The target is a GyrI-like small molecule binding domain-containing protein from Paenibacillaceae, and the sequence shown may be just one domain of it. Its site combines helices, strands and a loop, with aromatic side chains lying among acidic and other polar ones.

Target sequence: MEFNFSIVERDEMFLLGIKQVISEDDEEQLYKFFDGIVQDGRYLKLFSSQKENMGEWNIYTSNSQIDGSGNYLFMVATELNHHIDLSKLDGMNLDFMHVLSAKWLTIRVSSHDEMKAVHKRTILDKCIEDLGYRLDFHYNKPIMEFQPIACTQNPPYLDFWMPVQKV

The binder is a nanobody of 118 residues, which starts as: QVQLVESGGGLVQPGGSLRLSCAASGFDLKRSSMNWYRQVPGQGLEWVTSINYGGDPFYADSVKGRFTVSRDNPKSTVSLQMNSLKPEDTGVYYCMALGYYGPAYKHWGQGTQVTVSS

Structure prediction before any mutation:
Amino acid sequence: MEFNFSIVERDEMFLLGIKQVISEDDEEQLYKFFDGIVQDGRYLKLFSSQKENMGEWNIYTSNSQIDGSGNYLFMVATELNHHIDLSKLDGMNLDFMHVLSAKWLTIRVSSHDEMKAVHKRTILDKCIEDLGYRLDFHYNKPIMEFQPIACTQNPPYLDFWMPVQKV
Amino acid sequence: QVQLVESGGGLVQPGGSLRLSCAASGFDLKRSSMNWYRQVPGQGLEWVTSINYGGDPFYADSVKGRFTVSRDNPKSTVSLQMNSLKPEDTGVYYCMALGYYGPAYKHWGQGTQVTVSS
């Protein structure tokens, strides 16, 4: 399986969204998290703030408060910039994250076979190593996924962003 | 290829009924929570109803008692029965599958128009 990848340098990002601590050994937690925020209206309210179609960021990072616990921090987020109407978010208890300026390996997937393959993380790790990079993963340099909001983008795709540095 | 296709929209008078269908091709709905959203003219996107993979339905307050969501996993379809329709129900109705490829992945259909007008 050959992926469409790029190496991209990107300036810092500021994210506004909803964080959840997830246990690595309980995959159902993230499914339940998403069902909950869909059903209680928080998912749609968060993304209604986008004046222009900017899509959804999903963030996977370390939880510095739970060292060696087998947990990670997940965040569903919008990028905070001048395209956000903050008045749409009144009354929400939202979390903030600063993503540092970094070098990224990006991979776009848009087919059934690619989607299935990418969830086997070992394929992505090998891609990084074969290109002469190593993962530069930190709390403020997370693994990120980007997806367009389908009612505004067609066809849908998924971008993976992995922080890297040259070996 | 993986697709969600909505059907059953149309023009109906206030008080009438419509039944929407969302058909999946290229994937099995068993693992997915299925959601209906609507794009209301002048108001943006609104969550309408969900049905989880266990068959438990959930409804927005504005549609409770009038709408019924159901799923038929062997046929890979989700249906939305809409009764006692009001002009405020007018919009483009989208189905969205959550969780098939992974917990964060969302797959959207292309939409079907519902118009409630006398």

None of these binders has been made or tested, so every structure and binding effect is a computed prediction. Numbering runs sequentially along each chain and follows no antibody scheme. Each variant is built on, and compared with, the best design so far, called the reference. Edits always refer to the binder.

If we introduce G26E, S33E and Y101K, should we expect the binder to improve? No, expect a steep decline. In CDR1, Gly26 grazes the target's His112 and Ser33 hydrogen-bonds to its Asp35, while Tyr101 in CDR3 rests against target His112, Met115 and Lys116. The variant cannot be placed reliably on the target. A glutamate facing Asp35 and a lysine near Lys116 could both be repelled, but their effects cannot be separated.

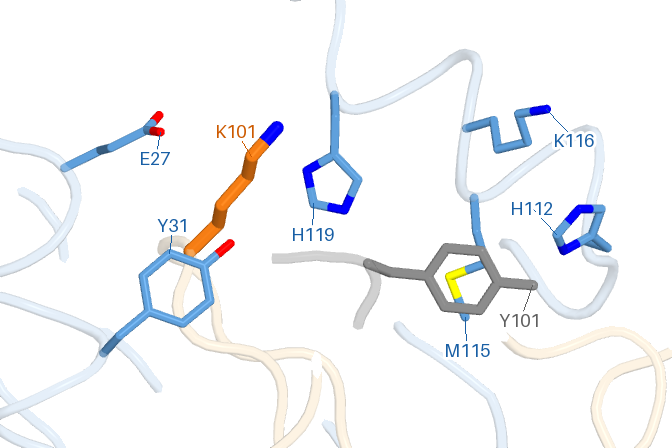
Y101K is laid onto the earlier pose, with the old side chain gray, the new one orange, and target residues including His112, Met115 and Lys116 blue. Dashes in these pictures mark polar contacts in a single prediction; the discussion ignores those that don't recur across predictions.

Which direction does binding move with R31Y and Y53L? Sharply downward, the prediction says. The binder's Arg31 forms salt bridges with target Glu27 and Glu28, and Tyr53 in CDR2 hydrogen-bonds to the latter. The edits remove both a positive charge and a hydroxyl from beside this acidic patch, which may be why no dependable pose emerges.

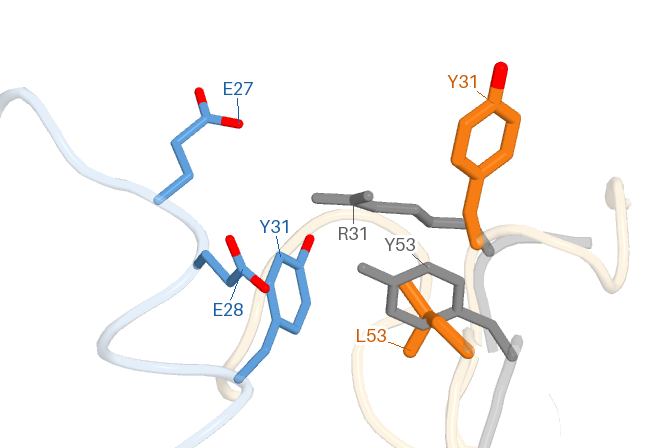
R31Y and Y53L appear with target Glu27, Glu28 and Tyr31.

Do Y105R and K106Q reduce the binder's affinity? Yes, predicted affinity falls greatly. In CDR3, Tyr105 lies against target Met115 and Leu158, while Lys106 touches target Phe34 and Tyr43 and forms a salt bridge with Glu56. Neutral glutamine cannot replace that bridge, though with paired edits and no trustworthy pose, this is only one possible cause.

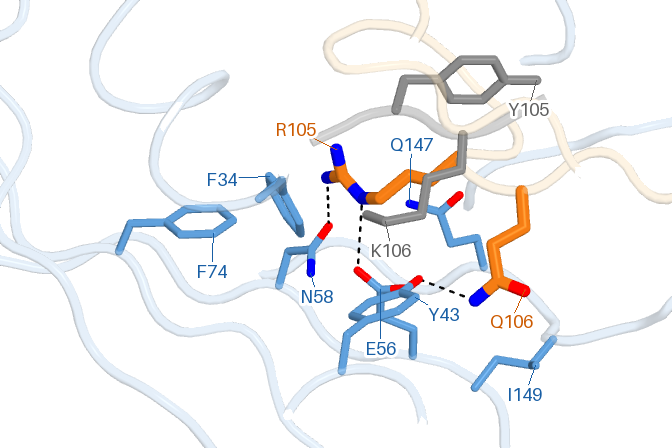
Y105R and K106Q are shown with target Phe34, Tyr43, Glu56 and Gln147.

Is binding preserved in the P103G variant? It is predicted to be preserved and improved, so this becomes the reference. Pro103 in CDR3 sits against target Leu30 and Tyr31, whereas glycine makes only glancing contact. Target Tyr31 instead gains hydrogen bonds from the binder's backbone at Arg31 and Gly102, plus contact with binder Tyr53. A more flexible loop may settle better here, outweighing the lost salt bridge to target Glu28 and the lost contacts between binder Tyr101 and target His112.

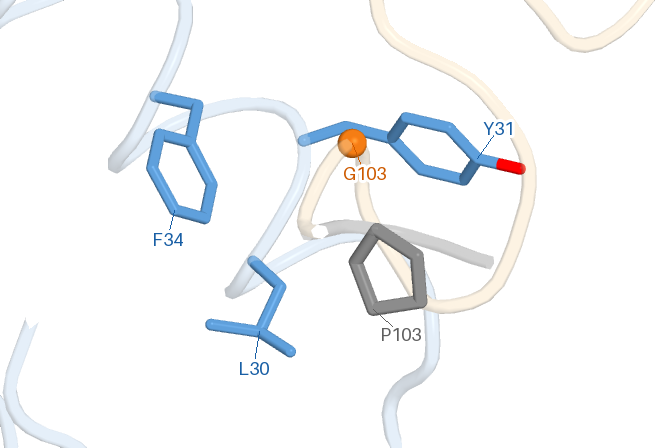
P103G appears beside target Leu30, Tyr31 and Phe34.

If we add A104P, should we expect an improvement? No, expect little change, and the reference stays. The backbone of Ala104 in CDR3 hydrogen-bonds to target Asn58 and Gln147. Proline, which has no backbone amide hydrogen, instead nestles against target Phe34 and Phe74, apparently an even trade of polar for nonpolar contact.

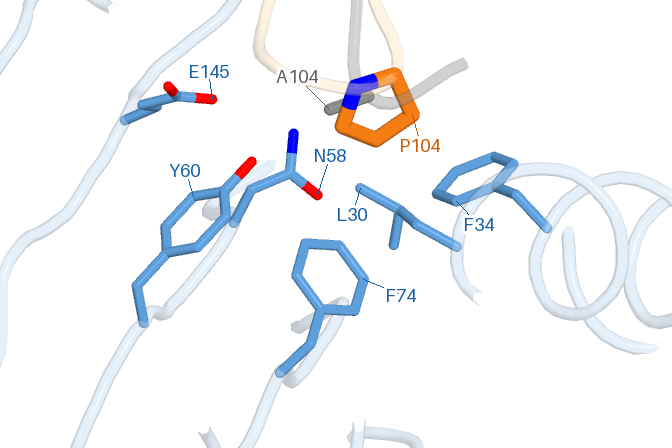
A104P is shown among target Phe34, Asn58 and Phe74.

Which way does binding move with N52Y and L98N? It is predicted to drop a long way. Asn52 in CDR2 only brushes target Asp35, while Leu98 in CDR3 presses on target Phe34 and Asp35. No reliable pose is found. Tyrosine may be too bulky, or asparagine too polar for the target's phenylalanine ring.

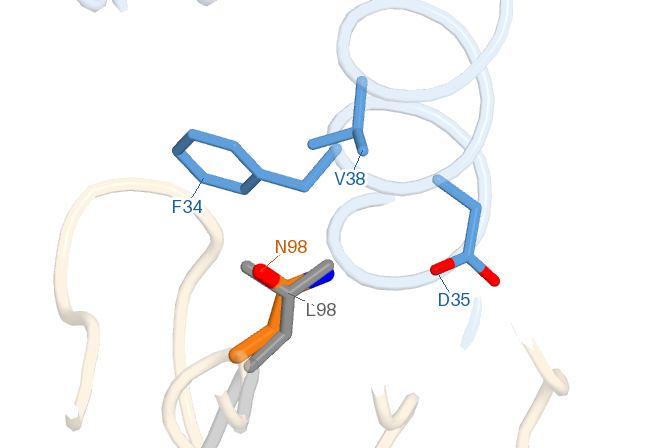
L98N is laid onto the earlier pose near target Phe34, Asp35 and Val38.

Do L98V and Y101G reduce affinity? Yes, computed affinity is much lower. In CDR3, Val98 still reaches target Phe34, but Gly101 gives up the tyrosine's contact with target His119. The contacts with target Tyr31 that came with P103G also vanish. Another glycine might leave the loop too loose, though this pair isolates neither edit.

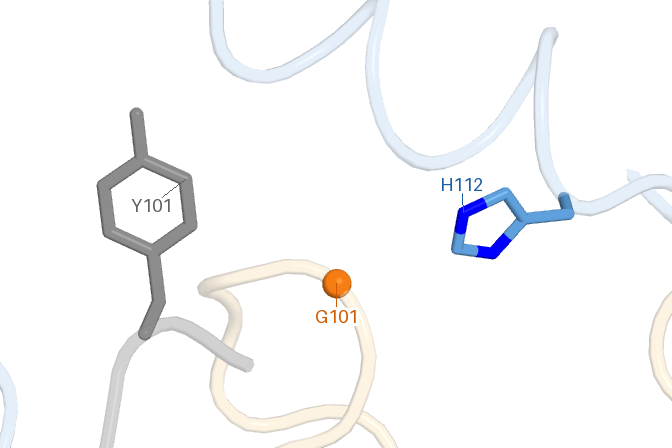
Y101G appears near target His112, with the old binder laid onto the new pose.

Is binding preserved with Y53W and Y101V? No, it is expected to weaken greatly. Binder Trp53 still lies against target Glu28 and Tyr31 but loses the hydrogen bond to Glu28. Binder Val101 touches target His112, Met115 and Lys116, while CDR3 loses backbone bonds to target Tyr31 and Asn58. The new contacts seem not to repay those lost bonds.

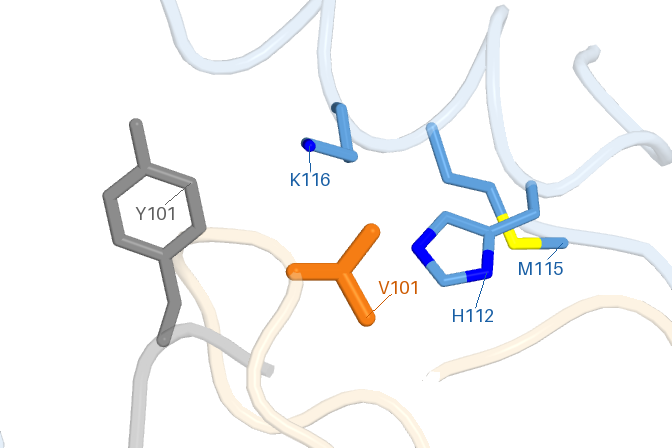
Y101V is shown with target His112, Met115 and Lys116, with the old binder laid onto the new pose.

If we introduce Y105D, should the binder improve? No, expect a large decline. Binder Tyr105 covers the nonpolar target residues Met115 and Leu158. Aspartate abandons them and sits near target Glu145, so lost packing and repulsion probably both hurt in this version of the loop.

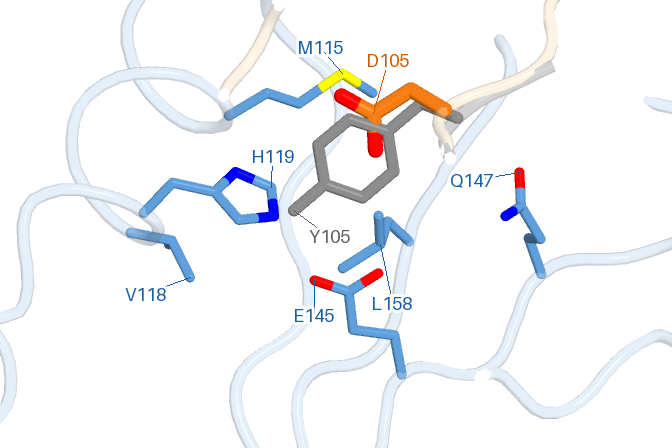
Y105D appears among target Met115, His119, Glu145 and Leu158.

Where does binding go with S50T? Predicted binding stays about level, and the edit is not kept. Both serine and threonine at this CDR2 position rest on target Gln39. The extra methyl group finds no new partner, and small contact shifts elsewhere appear to cancel.

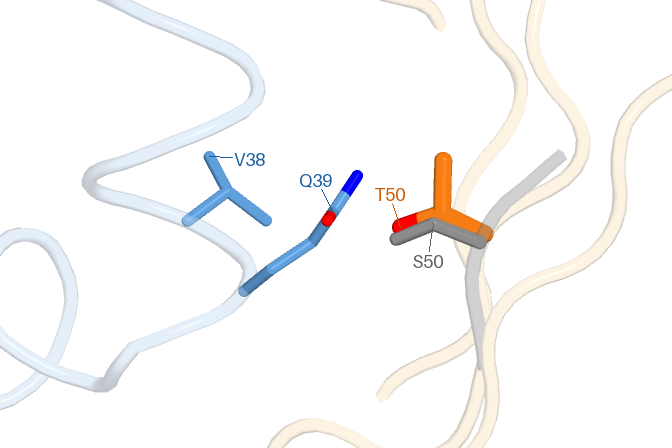
S50T is shown beside target Val38 and Gln39.

Do F58L, A104K and Y105E lower affinity? Yes, modelled affinity falls steeply. Binder Leu58 scarcely reaches target Gln39, on which the phenylalanine rests, and Glu105 loses target Leu158 while bonding to His112. Binder Lys104 gains a salt bridge to target Glu145 and hydrogen bonds to Tyr60 and His119. These attractive contacts do not explain the decline, although burying charges can cost more than pairing them returns.

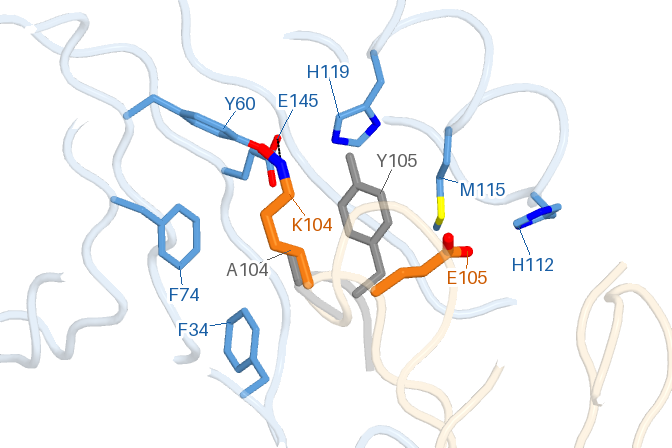
A104K and Y105E appear with target Tyr60, His112, His119 and Glu145.

Is binding preserved with G99I, A104P and Y105D? Yes, it is predicted to improve, and all three CDR3 edits enter the reference. Ile99 has no lasting target contact, where glycine skims target Tyr31. Pro104 meets target Phe34 and Phe74, and Asp105 hydrogen-bonds to target His119 while remaining near Glu145. Binder Tyr100 moves from target His112 to Tyr31 and Asp35. Alone, A104P is neutral and Y105D very harmful, so the combination may reshape the loop to accommodate aspartate; no single edit can take the credit.

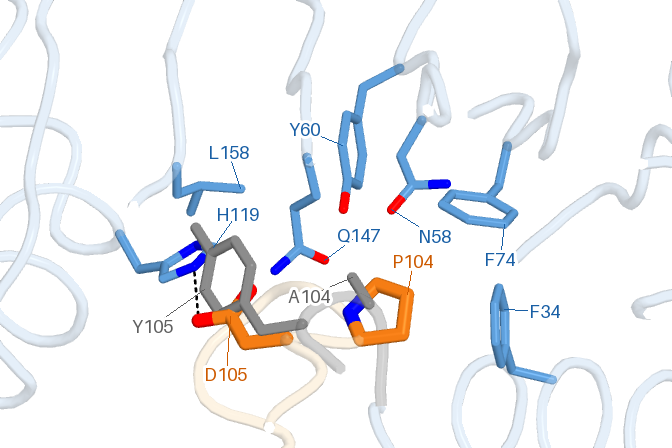
A104P and Y105D are shown with target Phe34, Phe74 and His119.

If we add N52T, should we expect a gain? No, expect no meaningful change, leaving the reference as it is. Binder Asn52 grazes target Asp35, and threonine grazes both Asp35 and Gln39. Swapping small polar residues at the interface's edge seems to matter little.

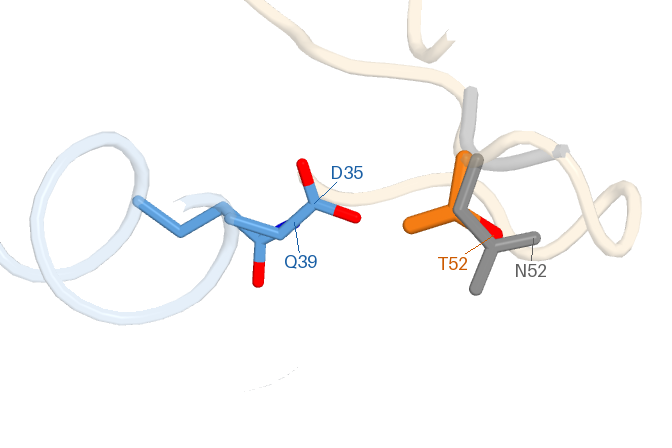
N52T appears beside target Asp35 and Gln39.

Which direction does binding take with Y101L, P104A and K106P? Far downward, by prediction. Binder Leu101 touches target His112 but loses the tyrosine's hydrogen bond and its reach to Lys116 and His119. Binder Ala104 loses target Phe74, and Pro106 forfeits the lysine's salt bridge to target Glu56 and hydrogen bonds to Asn58 and Gln147. Any of these losses could contribute.

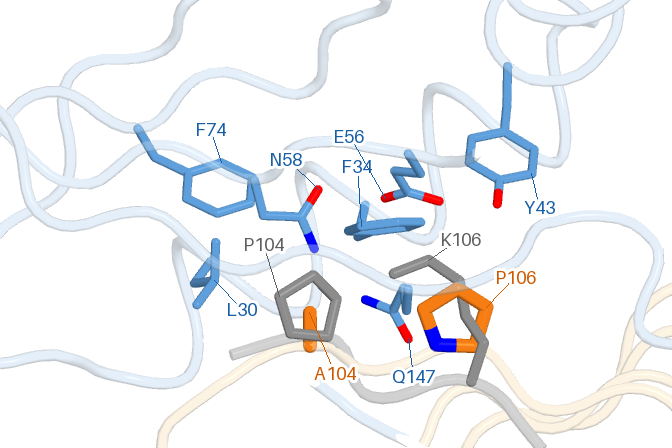
P104A and K106P are shown with target Phe34, Glu56, Asn58, Phe74 and Gln147.

Do N52T and L98V reduce affinity? No, predicted affinity rises, and both edits are carried forward. Binder Thr52 remains peripheral, and Val98 meets target Phe34 as leucine does. Binder Tyr100 gains a hydrogen bond to the backbone of target Tyr31, but it also does so with N52T alone, which is neutral. That points to L98V, alone or with its partner, although the contacts do not show why it helps.

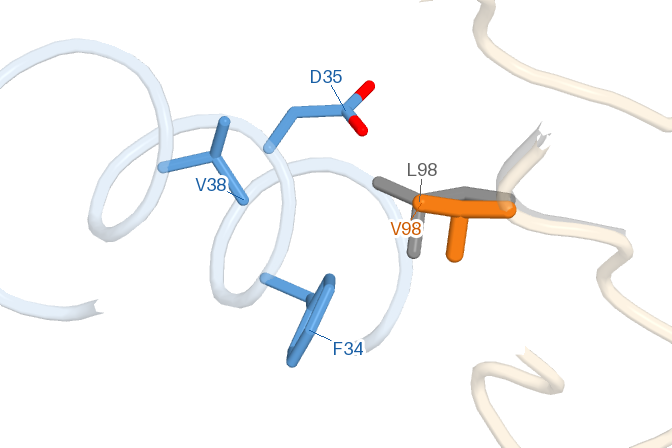
L98V appears near target Phe34, Asp35 and Val38.

Is binding preserved in the Y100I variant? No, modelled binding is greatly reduced. Tyr100 in CDR3 lies against target Tyr31 and Phe34 and hydrogen-bonds to Asp35 and the Tyr31 backbone. Isoleucine shifts toward target Glu27 and Leu30, keeping Tyr31 but losing Phe34 and Asp35, and binder Asp105 loses its bond to target His119. This spot appears to suit a ring and a hydroxyl together.

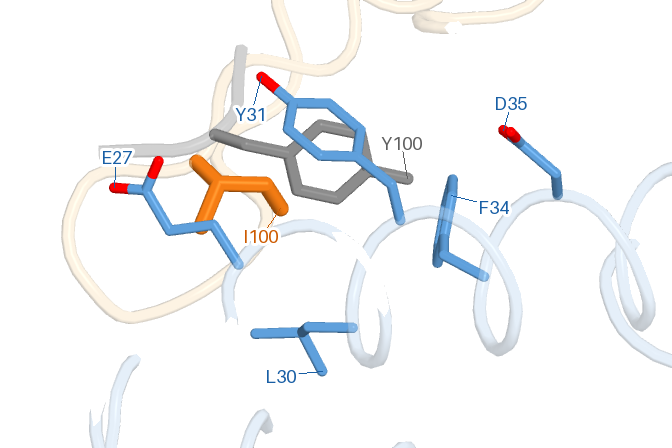
Y100I is shown with target Glu27, Leu30, Tyr31, Phe34 and Asp35.

If we introduce S33Y, S50I and P104I, should we expect better binding? No, expect it to be far weaker. Binder Ser33 hydrogen-bonds to target Asp35, Ser50 skims target Val38 and Gln39, and Pro104 fits against target Phe34 and Phe74. All three replacements are larger, so crowding is plausible, but there is no reliable pose to confirm it.

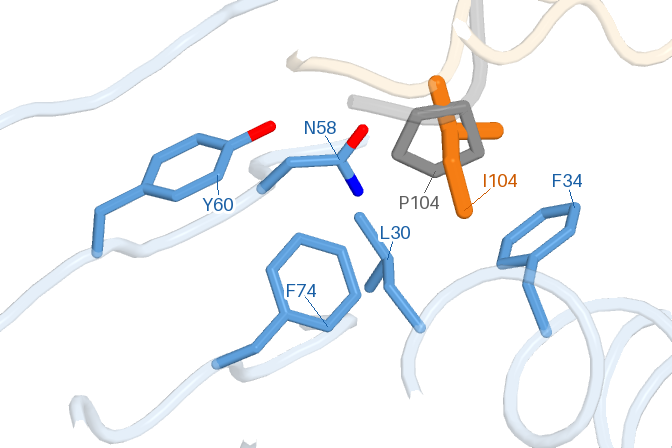
P104I is laid onto the earlier pose among target Phe34, Tyr60 and Phe74.

The best design overall carries N52T, L98V, G99I, P103G, A104P and Y105D. It is predicted to bind far better than the start, with a confidently modelled interface.

Final sequence: QVQLVESGGGLVQPGGSLRLSCAASGFDLKRSSMNWYRQVPGQGLEWVTSITYGGDPFYADSVKGRFTVSRDNPKSTVSLQMNSLKPEDTGVYYCMAVIYYGGPDKHWGQGTQVTVSS

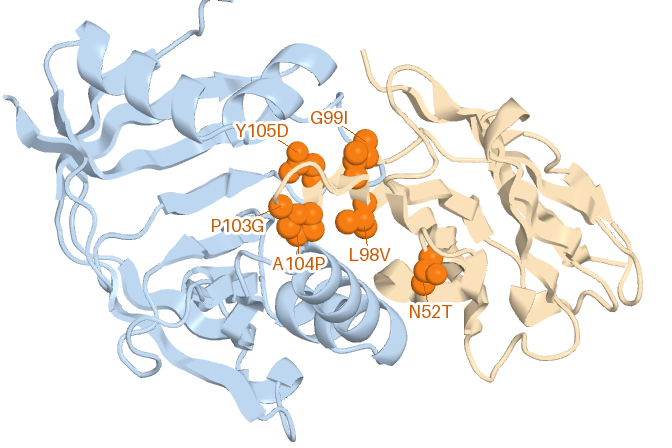
The whole final complex shows the target in pale blue and the binder in pale orange, with side chains that differ from the start as orange spheres.

What does this target want from a binder? The predictions favor a CDR3 fitted around the target's Tyr31, Phe34 and Phe74, with compact nonpolar residues at binder positions 98 and 104, tyrosine at 100 and glycine at 103. They favor keeping binder Tyr101 against target His112, Lys116 and His119, and Lys106 paired with target Glu56. A small polar Ser33 facing target Asp35 and Tyr53 beside target Glu28 complete the main contacts, although positions 33, 53, 101 and 106 change only alongside other edits. Unedited framework residues add nonpolar contact with target Leu44 and Cys151.

The predictions disfavor replacing binder Tyr100 with isoleucine, as well as combinations that strip partners from the target's acidic residues or enlarge binder Ser33. Position 105 depends on its neighbors: aspartate is strongly disfavored alone, yet belongs to the best design when Ile99 and Pro104 accompany it.